Target, a RelE family toxin of a type II toxin-antitoxin system from Lentisphaera: MSNYKIEFKKSALKEIEKINKTDAKKIMIRIGELASEPRPFNCIKLTNDDKYRVRVGDYRVLYEIIDELLVINVVKIKHRKEVYKQN

Starting nanobody (VHH): EVQLVESGGGQVETGGSLRLSCQASGSISSDLSIAWFRQRPGKEREFVATIDWSGGSTTYGSSVKGRFTISRDNAKSTVYLQMNSLKPEDTAVYYCYAFSRSTQSWGQGTQVTVSS

The site is mostly helical. The target presents positive Lys21 and Lys25 beside a nonpolar patch of Met28, Ile29 and Gly32, with Leu13 and Glu17 nearby. Numbering is sequential along each chain, with no antibody scheme.

All structures and binding outcomes here are computed, not measured. Each step makes swaps in the reference, the best design so far, and is compared with it.

## Step 1

What does D52N/Y97N/R101G do?

Prediction: It ranks worse, with no reliable pose. In the reference, Asp52 pairs with target Lys21 and Lys25, while Tyr97 and Arg101 hydrogen-bond to the target backbone. Losing any of these could matter.

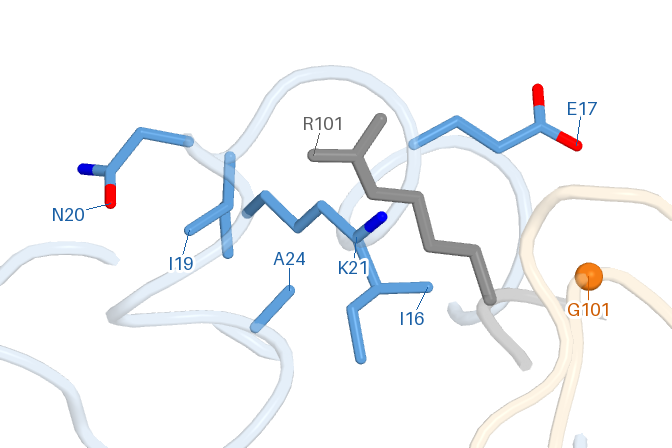
R101G overlaid on the reference pose near target Ile16, Glu17 and Ile19, with the old side chain gray, the new orange and the target blue. In every panel, a dashed line is a polar contact in that particular model; the discussion ignores those that don't recur across predictions.

## Step 2

How does F99Q/S100T/R101H fare?

Prediction: Predicted affinity decreases. The pose is uncertain, but polar glutamine may poorly replace Phe99's packing against target Lys25, Met28 and Ile29, and histidine lacks Arg101's reach.

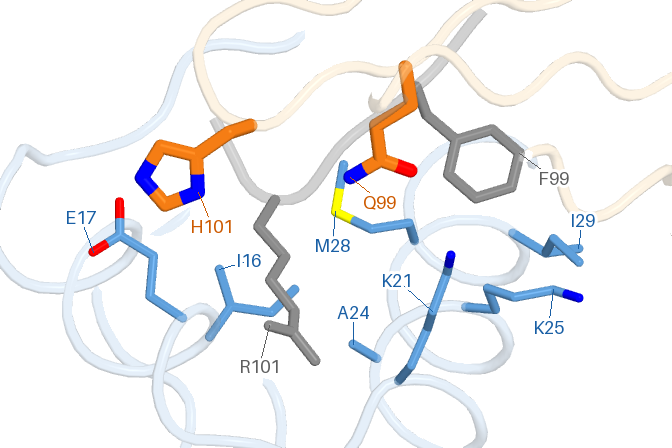
F99Q/R101H overlaid on the reference pose near target Glu17, Met28 and Ile29.

## Step 3

What about F99G/S102A in CDR3?

Prediction: This ranks worse and cannot be placed confidently. Ser102 only grazes target Leu13, so removing Phe99's ring from the nonpolar patch is the likelier cause.

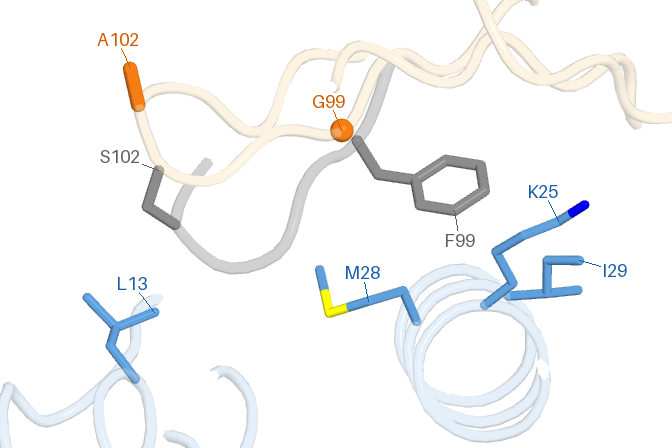
F99G/S102A overlaid on the reference pose near target Leu13, Met28 and Ile29.

## Step 4

What follows from T50A/D52L/Y97F?

Prediction: Binding is predicted to weaken, and no clear pose emerges. Thr50 makes little contact, but leucine cannot form Asp52's salt bridges, and phenylalanine lacks Tyr97's hydroxyl for bonding to the target's Met28 backbone.

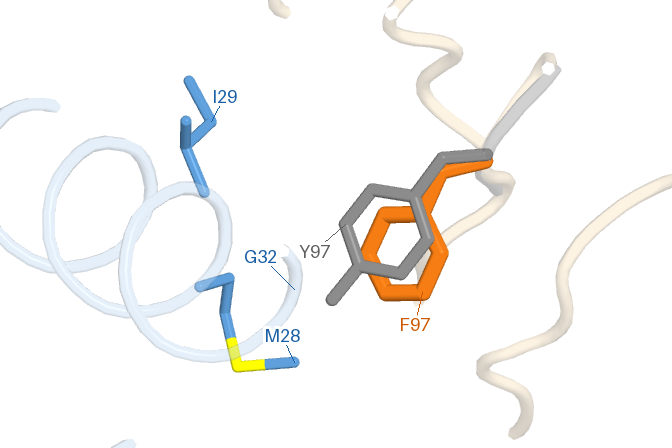
Y97F overlaid on the reference pose near target Met28, Ile29 and Gly32.

## Step 5

How does Y97L/S102I compare?

Prediction: It ranks worse, without a dependable pose. Leucine gives up Tyr97's hydrogen bond and may fit less well against target Gly32, while isoleucine adds branched bulk near target Leu13.

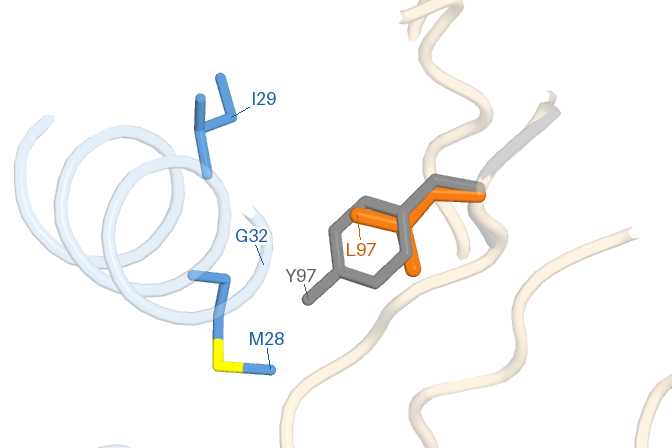
Y97L overlaid on the reference pose near target Met28, Ile29 and Gly32.

## Step 6

What does T50E/T103S do?

Prediction: Predicted affinity increases, and both swaps enter the reference. Thr50 in CDR2 only brushes target Lys25 and Ile29, whereas the longer, negative Glu50 lies against that lysine and forms a salt bridge. This probably explains the gain, since binder position 103 stays marginal, though nearby contacts also shift.

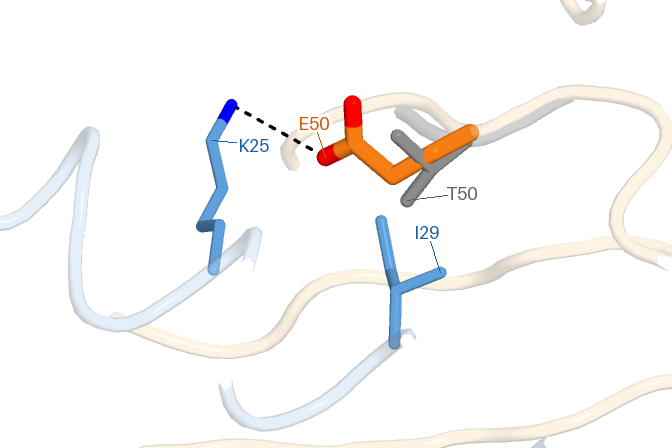
T50E beside target Lys25 and Ile29.

## Step 7

What happens with D52E/F99H?

Prediction: It ranks far worse, and its pose is unresolved. Glutamate keeps Asp52's charge but may be too long for the same pairing with target Lys25. Histidine offers the nonpolar patch a smaller, more polar ring than Phe99.

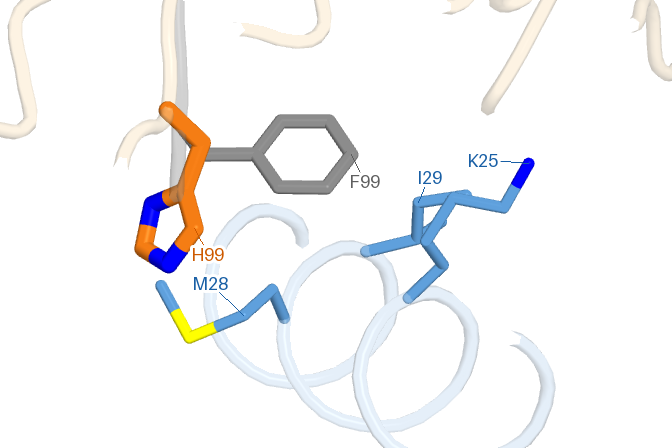
F99H overlaid on the reference pose near target Lys25, Met28 and Ile29.

## Step 8

Where does Y97L/S100V land?

Prediction: Predicted affinity decreases sharply, with no trustworthy pose. Ser100 hardly meets target Met28, so suspicion again falls on leucine replacing Tyr97's packing and hydrogen bond, although neither swap is tested alone.

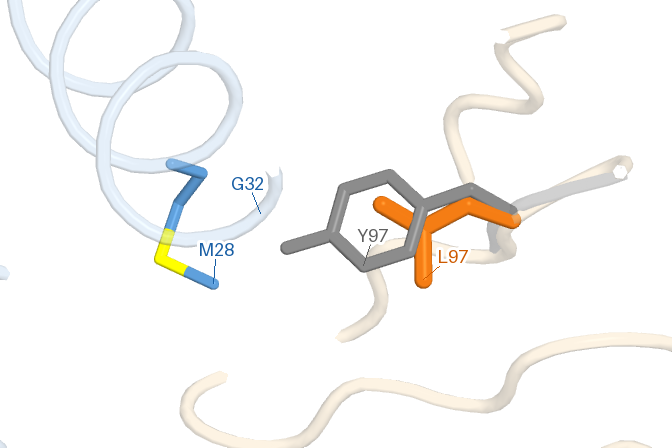
Y97L overlaid on the reference pose near target Met28 and Gly32.

## Step 9

And F99T/S102N?

Prediction: The pair is predicted to weaken binding greatly. No firm pose is available, but threonine seems too short to cover target Lys25, Met28 and Ile29 as Phe99 does. Ser102 has little contact to lose.

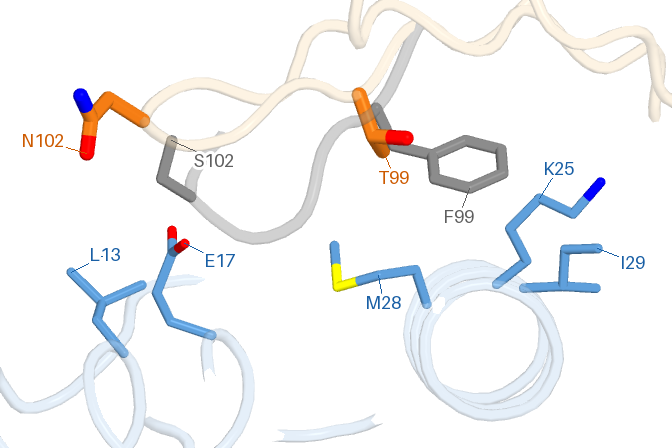
F99T/S102N overlaid on the reference pose near target Leu13, Glu17 and Met28.

## Step 10

What comes of W53L/G55D/Q104V?

Prediction: It ranks better, and all three swaps carry forward. Asp55 forms a salt bridge to target Lys21 where glycine has no stable contact, and binder Ser54 gains a hydrogen bond to the same lysine, plausibly driving the improvement. Val104 keeps Gln104's packing against target Ile6 but loses its backbone hydrogen bond. Binder position 53 makes no lasting contact either way.

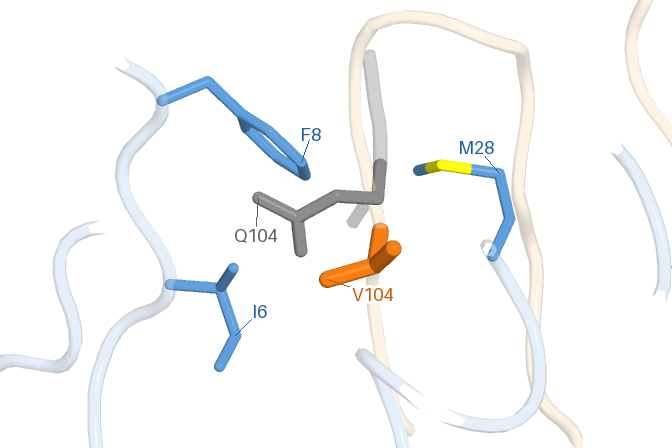
Q104V beside target Ile6, Phe8 and Met28.

## Step 11

How does Y97M/S102R fare?

Prediction: It is predicted to strengthen binding and becomes the reference. Flexible Met97 keeps contact with target Ile29 and Gly32 while giving up tyrosine's backbone hydrogen bonds, so those appear dispensable here. Arg102 turns serine's glancing contact into packing against target Leu13 and a salt bridge with target Glu17. Either swap, or both, may supply the gain.

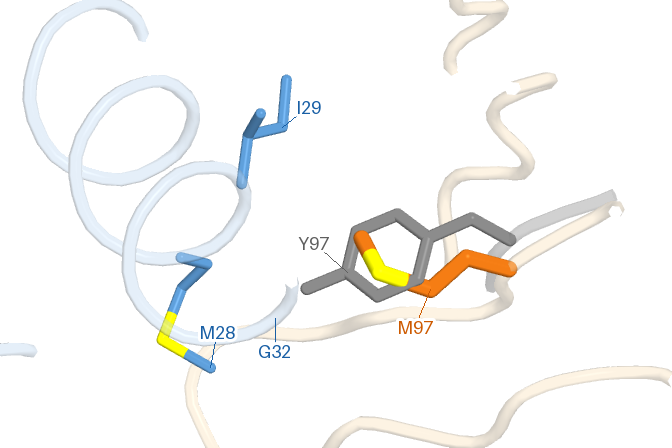
Y97M beside target Met28, Ile29 and Gly32.

## Step 12

What about R101F/R102Y?

Prediction: This ranks far worse. Arg101 hydrogen-bonds to the backbone of target Ile16, Glu17 and Ile19, whereas Phe101 only rests against target Ala24. Tyr102 still meets target Leu13 but loses the salt bridge. Aromatic packing apparently cannot replace these polar contacts.

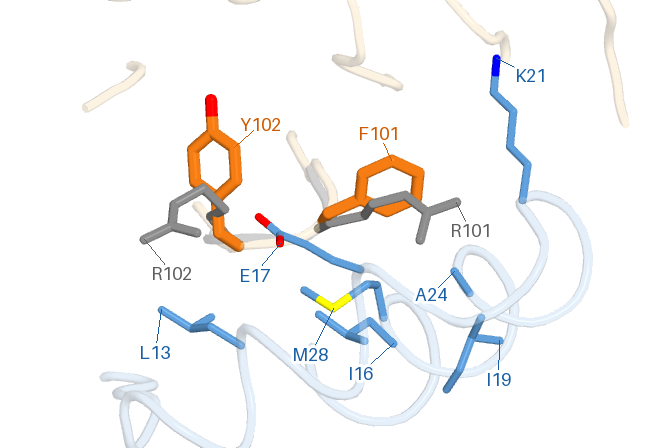
R101F/R102Y among target Leu13, Ile16, Glu17, Ile19 and Ala24.

## Step 13

What does restoring two starting residues with E50T/M97Y do?

Prediction: Predicted affinity decreases steeply. Thr50 loses the salt bridge and packing with target Lys25. Tyr97 regains its backbone hydrogen bonds but lacks methionine's contact with target Ile29, and binder Val104 leaves target Gly32. The restored bonds evidently do not cover the losses.

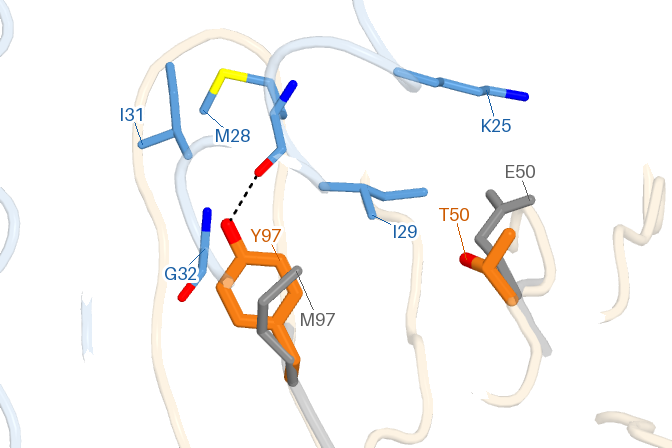
E50T/M97Y beside target Lys25, Met28, Ile29 and Gly32.

## Step 14

How does D55G/M97Y/R102T compare?

Prediction: It ranks far worse. Gly55 loses the salt bridge to target Lys21, and Thr102 the one to target Glu17. Binder Ser54's hydrogen bond goes too. Tyr97 again bonds to the target backbone, but the missing charge pairs probably count for more.

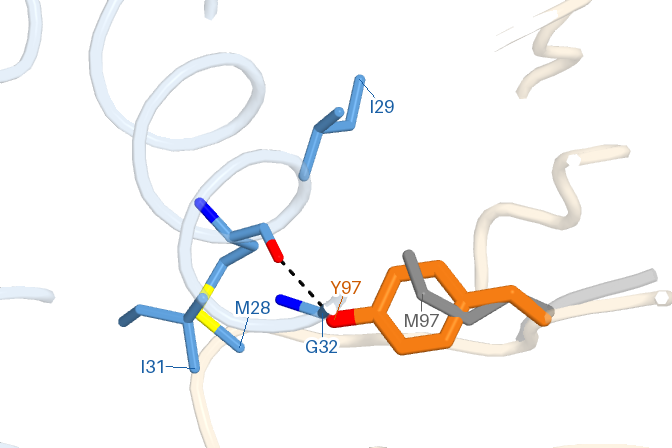
M97Y beside target Met28, Ile29 and Gly32.

## Step 15

What follows from D52S/F99Y?

Prediction: Binding is predicted to weaken markedly. Tyr99 packs against the same target residues as phenylalanine, while Ser52 loses the salt bridges to target Lys21 and Lys25. That points toward the missing charge, though the added hydroxyl may also carry a cost.

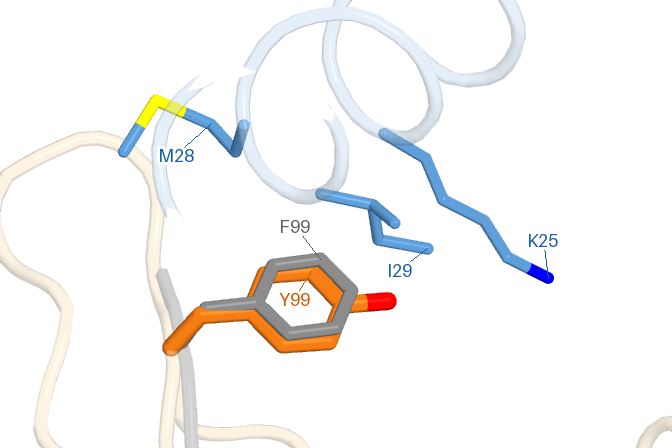
F99Y beside target Lys25, Met28 and Ile29.

## Step 16

Where does S54T/F99G land?

Prediction: It ranks far worse, with no convincing pose. Glycine removes Phe99's ring, probably leaving a gap over the nonpolar patch. Threonine might also disturb Ser54's hydrogen bond to target Lys21.

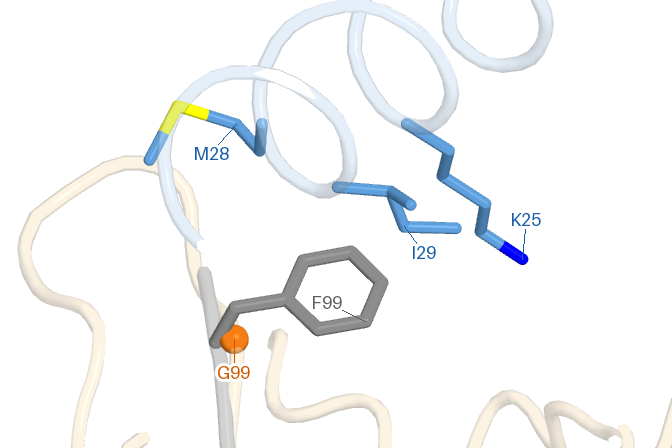
F99G overlaid on the reference pose near target Lys25, Met28 and Ile29.

## Step 17

What happens with D55Y/R101Y?

Prediction: Predicted affinity decreases substantially. Tyr55 touches target Lys21 without Asp55's salt bridge, and Tyr101 lies against target Ile16 and Ala24 without Arg101's backbone hydrogen bonds. Rings again seem poor substitutes for charged side chains.

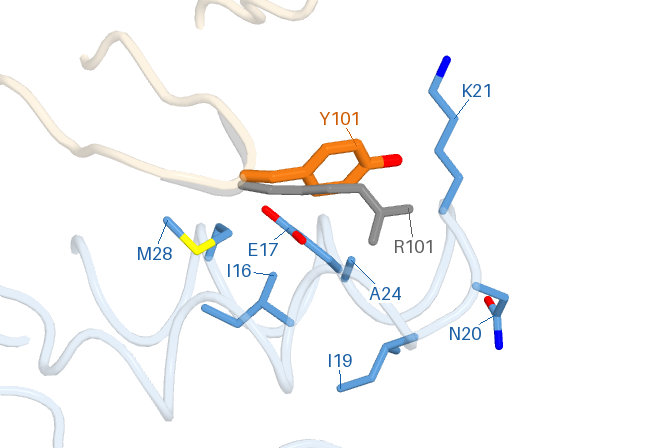
R101Y among target Ile16, Glu17, Ile19 and Ala24.

## Step 18

What does D52W/D55A do?

Prediction: It ranks far worse. Trp52 leans on target Lys21 and Ala55 has no stable contact, so both aspartates' salt bridges vanish, along with binder Ser54's hydrogen bond. CDR2 likely retains too little negative charge for the target's lysines.

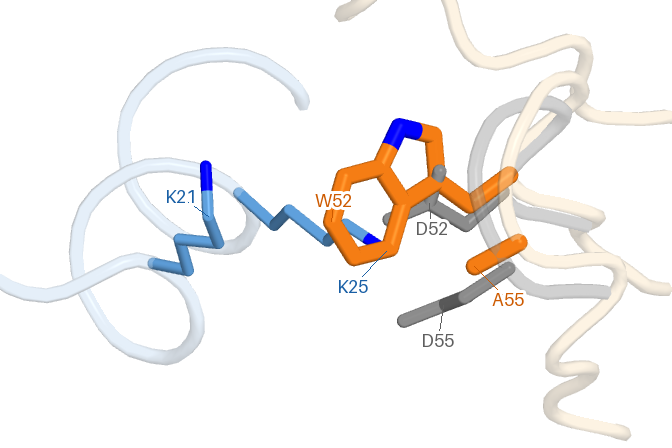
D52W/D55A beside target Lys21 and Lys25.

## What does this target want from a binder?

The best design comes from step 11 and carries T50E/W53L/G55D/Y97M/S102R/T103S/Q104V. It ranks far better than the start, with a confidently predicted interface.

Its sequence: EVQLVESGGGQVETGGSLRLSCQASGSISSDLSIAWFRQRPGKEREFVAEIDLSDGSTTYGSSVKGRFTISRDNAKSTVYLQMNSLKPEDTAVYYCMAFSRRSVSWGQGTQVTVSS

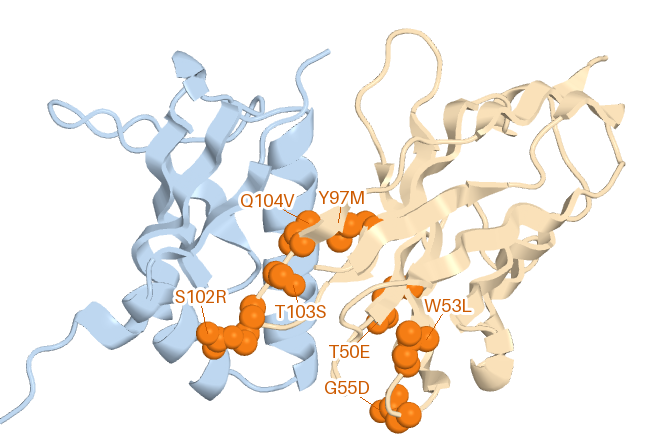
The final complex, with the target pale blue, the binder pale orange and side chains that differ from the start as orange spheres.

The predictions favor an acidic CDR2, with Glu50, Asp52 and Asp55, helped by Ser54, facing target Lys21 and Lys25. Over target Met28, Ile29 and Gly32 they favor nonpolar packing from Phe99 and Met97, supported by Val104 and framework Phe37, Phe47 and Trp106. They also favor long, positive side chains in CDR3: Arg101 for the backbone of target Ile16, Glu17 and Ile19, and Arg102 for target Leu13 and Glu17.

The changes to avoid, by these predictions, are neutralizing the CDR2 acids, replacing those arginines with rings, making binder position 99 smaller or more polar, and putting leucine at binder position 97. Because every step combines swaps, each single-position preference remains an inference.